User: The target is an alphaproteobacterial protein containing a regulator of ribonuclease activity B domain.

Its sequence is: MSLFEDNATILRKIESDGNDLGSPRSIDFCHIFPDKISADAFAQVAETEGFAIAVEEVERETNPWDVTVSKEMTPTCSAITDTEERLDALARSYQGRADGWGFFNV

The starting 77-residue minibinder is: SEEERREIAERGKDFVLRRMGRSPEEIVFLKIYVDGKLMLELDKEEEGEEPLAYVVFTSESGERYILEIDVKFRPRQ

Where do they meet?

Reply: Binder strand 3 pairs with the target's strand around W101 and F103. Helix 1 covers the target's sheet near D28, C30 and F104, while strand 4 meets its helices near I10. All structures and outcomes here are computed, so experiments might disagree.

User: In helix 1, R19 forms a salt bridge with target D28, and both it and M20 rest on target F104. Should I worry about R19Y with M20E?

Reply: Yes, binding is predicted to worsen greatly. Y19 keeps F104 but loses D28, and E20 only grazes F104. Losing either the charge pair or the nonpolar cover could be responsible.

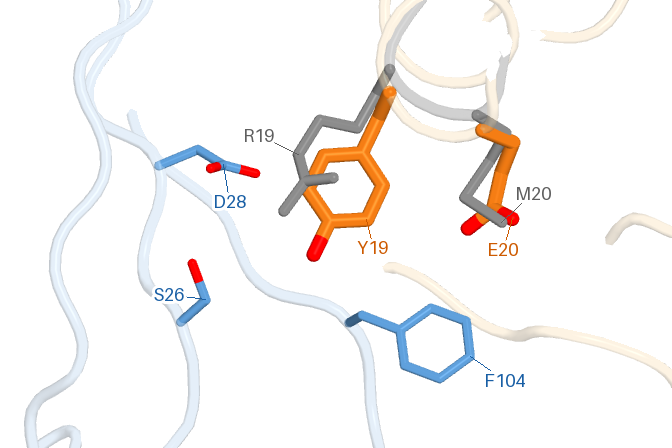
R19Y and M20E near target D28 and F104, with old side chains gray, new ones orange and target residues blue. In every panel, a dashed line is a polar contact in that particular model; some don't hold up in repeat predictions, and the text doesn't count them.

User: F15, in the same helix, lies against target D28 and C30. What is the expected effect of F15R?

Reply: Little change is expected, so the start remains the incumbent. R15 keeps C30 and trades the D28 contact for a salt bridge to target D99, perhaps an even exchange.

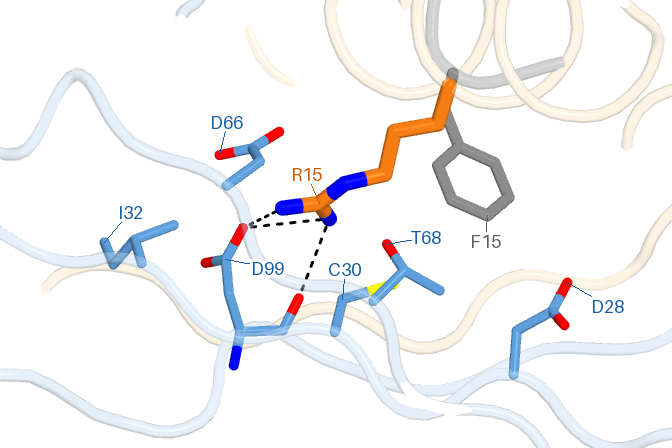
F15R near target D28, C30 and D99.

User: V16 grazes target F104, R19 pairs with target D28, and strand 4's R64 bonds to target N7 and E84. Would V16R, R19A and R64M be worth keeping?

Reply: No, predicted binding declines sharply. R16 and A19 touch F104, and M64 touches target D6, but these contacts probably cannot replace the lost salt bridges.

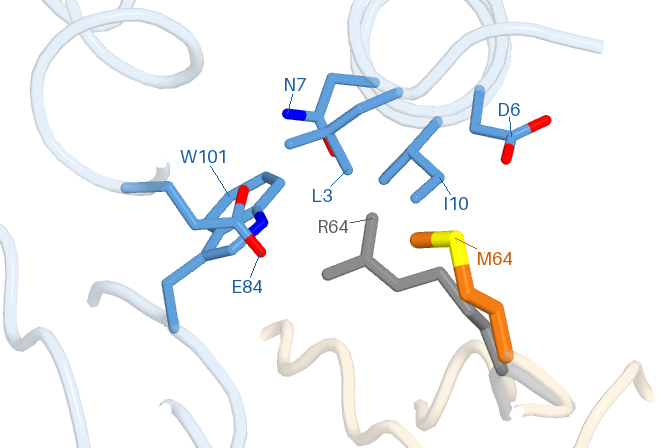
R64M near target D6, N7 and E84.

User: In strand 3, L52 and Y54 make backbone hydrogen bonds to target N105 and F103, and Y54 also contacts target I14 and D17. Do L52F and Y54I, with R64G, improve binding?

Reply: No, modelled binding is far worse. Both backbone bonds disappear, along with the tyrosine's side-chain contacts, and G64 holds nothing steadily. Strand pairing seems to loosen, though no edit can be singled out.

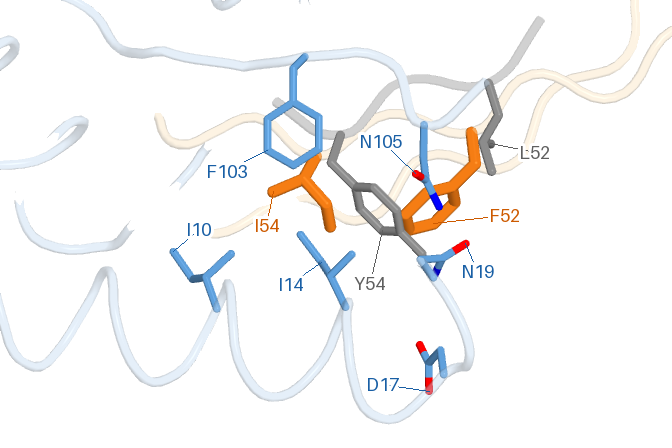
Y54I and L52F near target I14, D17, F103 and N105.

User: Further along strand 3, V56 touches target I10 and W101. How does V56N compare with the incumbent?

Reply: It matches closely in predicted affinity and is not kept. N56 retains both contacts and the strand pairing, adding a hydrogen bond to W101's backbone that may offset the cost of burying a polar group.

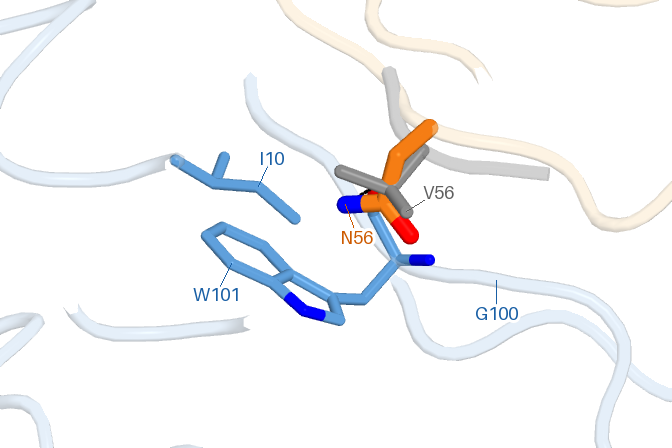
V56N beside target I10 and W101.

User: Its neighbour V55 only brushes target W101 and G102. How is binding affected by V55F?

Reply: Very positively, in the prediction, and this mutant becomes the incumbent. The ring contacts target D28, C30 and the stretch from W101 to F104, probably filling space above G102, which has no side chain. Binder R19 also gains a hydrogen bond to target S70.

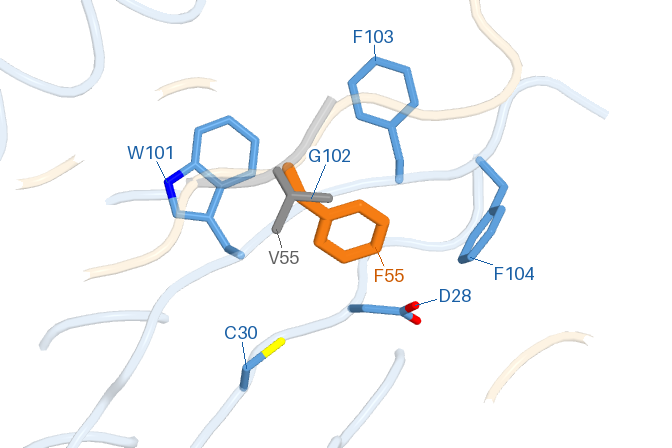
V55F among target D28, C30, G102 and F104.

User: L52 pairs with target N105, A53 sits against target F104, and strand 4's E68 lies near the like-charged target D17. Could L52V, A53Q and E68P together harm binding?

Reply: Yes, it is predicted to worsen. V52 now meets F104, Q53 takes over bonding to N105, and P68 has no stable contact. Crowding at 53 or proline's poor fit in a strand may contribute.

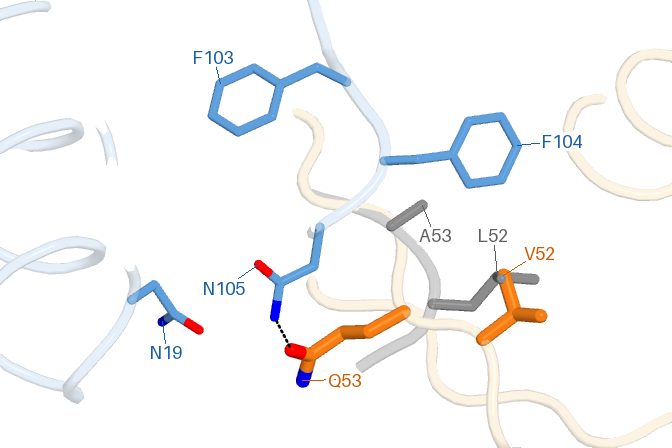
A53Q and L52V near target F104 and N105.

User: F15 now touches target C30 and F104, as does F55, with A53 also on F104. What should I expect from F15E, A53L and F55Q?

Reply: Expect much weaker binding. L53 reaches target F103 and F104, but Q55 exchanges the ring's broad packing for a hydrogen bond to target W101's backbone, and E15 approaches acidic target D99. Lost packing and repulsion are both plausible costs.

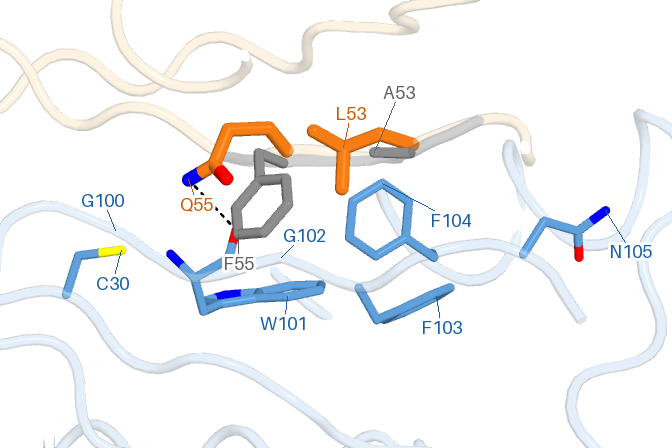
F55Q and A53L near target C30, W101 and F104.

User: Would A53L alone, at that F104 contact, be worth adopting?

Reply: No, computed binding falls steeply. Leucine still touches F104, but binder V16, R19 and P51 lose their respective contacts with target F104, S70 and N105. The larger side chain may wedge its neighbours away.

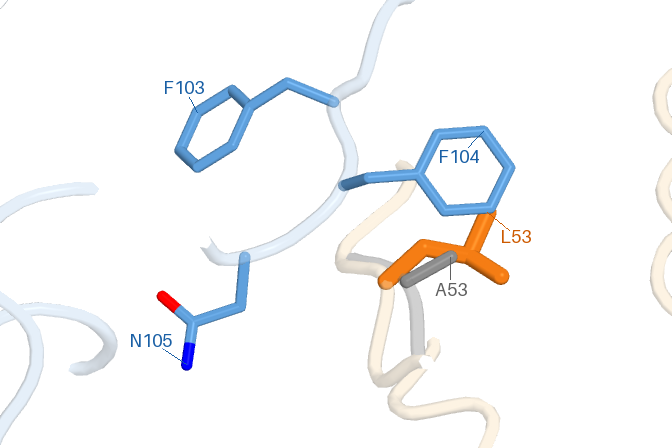
A53L beside target F103, F104 and N105.

User: R19 pairs with target D28, Y54 hydrogen-bonds to target D17 and N19, and F55 covers the sheet. Do R19D, Y54N and F55Y help?

Reply: No, predicted binding is much worse. D19 puts a negative charge beside D28, N54 loses the tyrosine's side-chain bonds, and Y55 hydrogen-bonds to D28 but packs less widely. Any of these could matter.

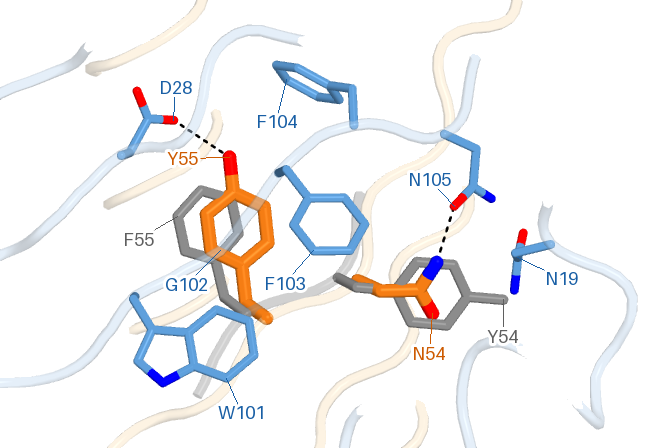
Y54N and F55Y near target N19, D28 and F103.

User: With F15 on target C30 and F104, and V56 on target I10 and W101, how does F15R plus V56H compare?

Reply: It falls far short of the incumbent in predicted affinity. The binder shifts, R15 reaches target D66 and T68, and H56 loses I10 and the backbone pairing with W101. Histidine is the likelier cause, although F15R was neutral only before V55F was present.

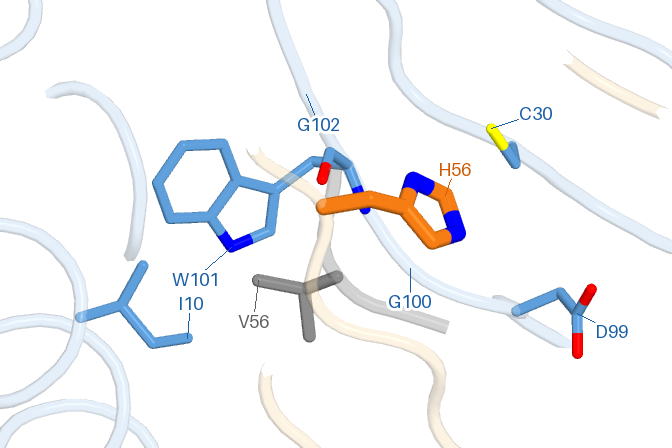
V56H near target I10 and W101.

User: V16 now rests on target F104, while strand 3's E50 has no lasting contact. How do V16G and E50G affect binding?

Reply: Hardly at all in the model, so the incumbent stays. G16 largely lets go of F104, while binder F57 gains target C30. The valine's contact appears dispensable.

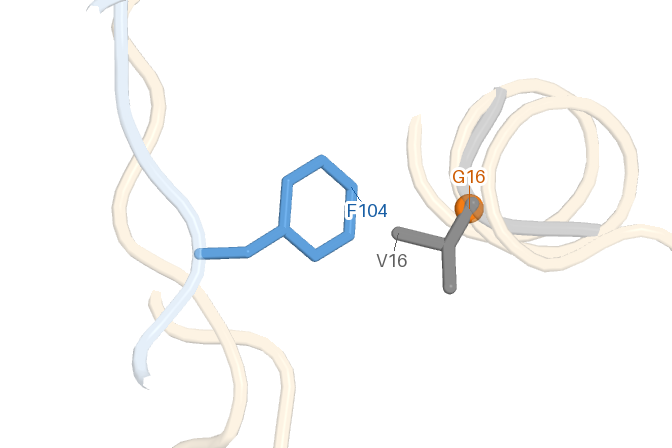
V16G beside target F104.

User: V16 touches target F104, Y54 bonds to target D17 and N19, and strand 3's F57 skims target D99. Are V16W, Y54L and F57Y cause for concern?

Reply: Yes, a large loss is predicted. W16 keeps F104 and Y57 meets D99. L54 preserves strand pairing and packing against target I14 and F103, but lacks a hydroxyl for D17 and N19. That may matter, as may tryptophan's bulk.

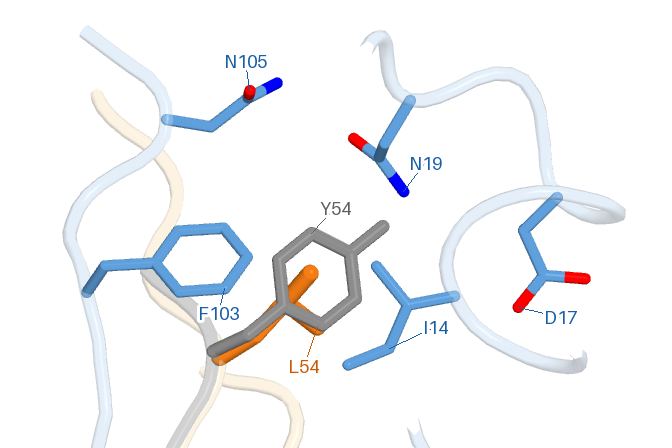
Y54L near target I14, D17, N19 and F103.

User: Back at V56, on target I10 and W101, what is expected of V56K?

Reply: It is expected to diminish binding. Lysine keeps both contacts and adds bonds to target N7 and E84, while binder R64 loses N7. The two basic residues may compete, but the contacts don't clearly explain the decline.

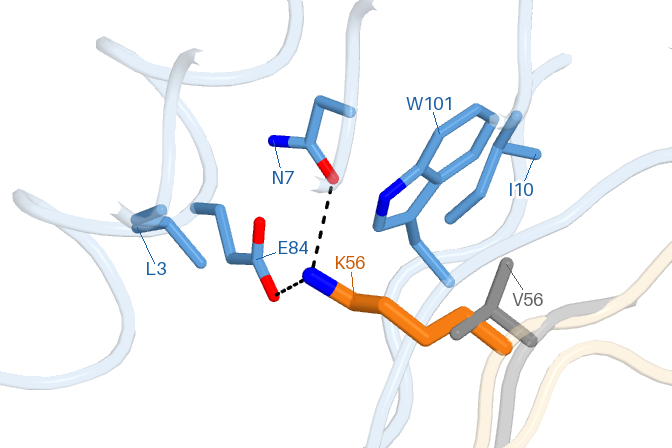
V56K near target N7, I10, E84 and W101.

User: M20 lies on target F104, and strand 4's I66 on target I10. Are M20L and I66L worth keeping?

Reply: Yes, predicted binding improves, making this mutant the incumbent. L20 holds F104, and L66 extends across target I10, K13 and I14. Wider nonpolar contact with that helix is a plausible reason, though neither edit is tested alone.

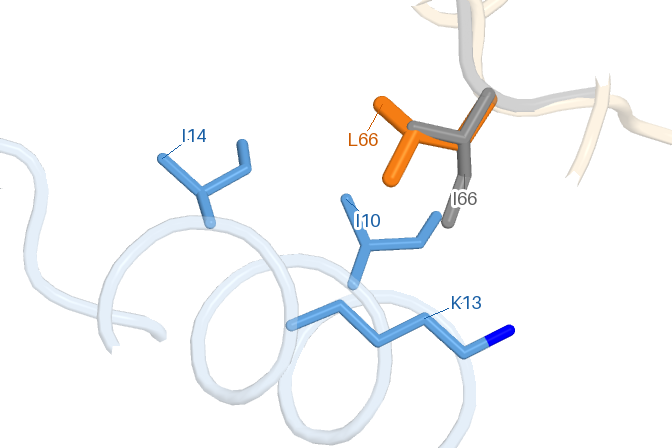
I66L against target I10, K13 and I14.

User: In strand 3, P51 and L52 bond through their backbones to target N105, and F57 skims target C30, D99 and G100. Do P51Y, L52N and F57K improve binding?

Reply: Yes, they are predicted to, and all are kept. Y51 has no persistent contact, but N52 adds packing and another hydrogen bond to N105, and K57 forms a salt bridge with D99. Polar partners at both ends may secure the strand, with individual contributions unknown.

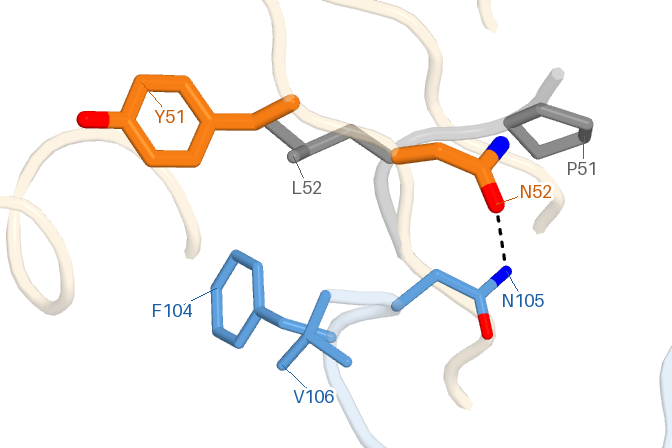
L52N and P51Y near target F104 and N105.

User: Which design is best overall?

Reply: The one carrying M20L, P51Y, L52N, V55F, F57K and I66L. It is predicted to bind far better than the start, with a confidently modelled interface.

Its sequence is: SEEERREIAERGKDFVLRRLGRSPEEIVFLKIYVDGKLMLELDKEEEGEEYNAYFVKTSESGERYLLEIDVKFRPRQ

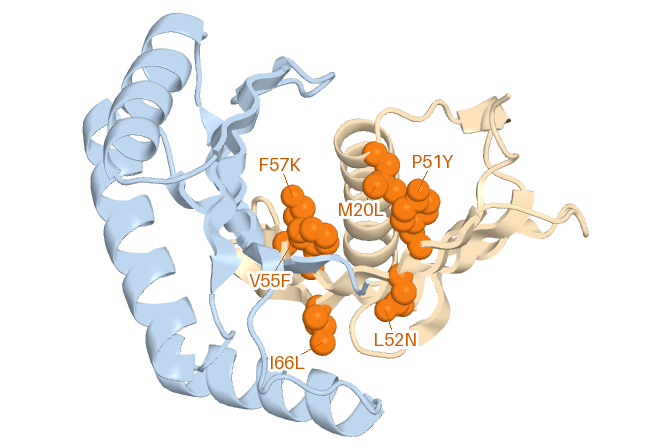
The final complex, with the target pale blue, the binder pale orange and side chains that differ from the start as orange spheres.

User: So what does this target want from a binder?

Reply: The predictions favor a paired strand with phenylalanine at 55 covering target G102 and a small alanine at 53 against target F104. Single edits support both. At 56, compact valine or asparagine suits target I10 and W101.

Combined edits suggest, less certainly, tyrosine at 54 for target I14, D17 and N19, leucines at 20 and 66 for nonpolar packing, and asparagine at 52 for target N105. They also favor positive charges at 19, 57 and 64, facing target D28, D99 and E84 respectively. Positions 15, 16 and 50 tolerate some change.

The predictions argue against bulk at 53, lysine or probably histidine at 56, losing the rings at 54 and 55, and acidic side chains near target D28 or D99.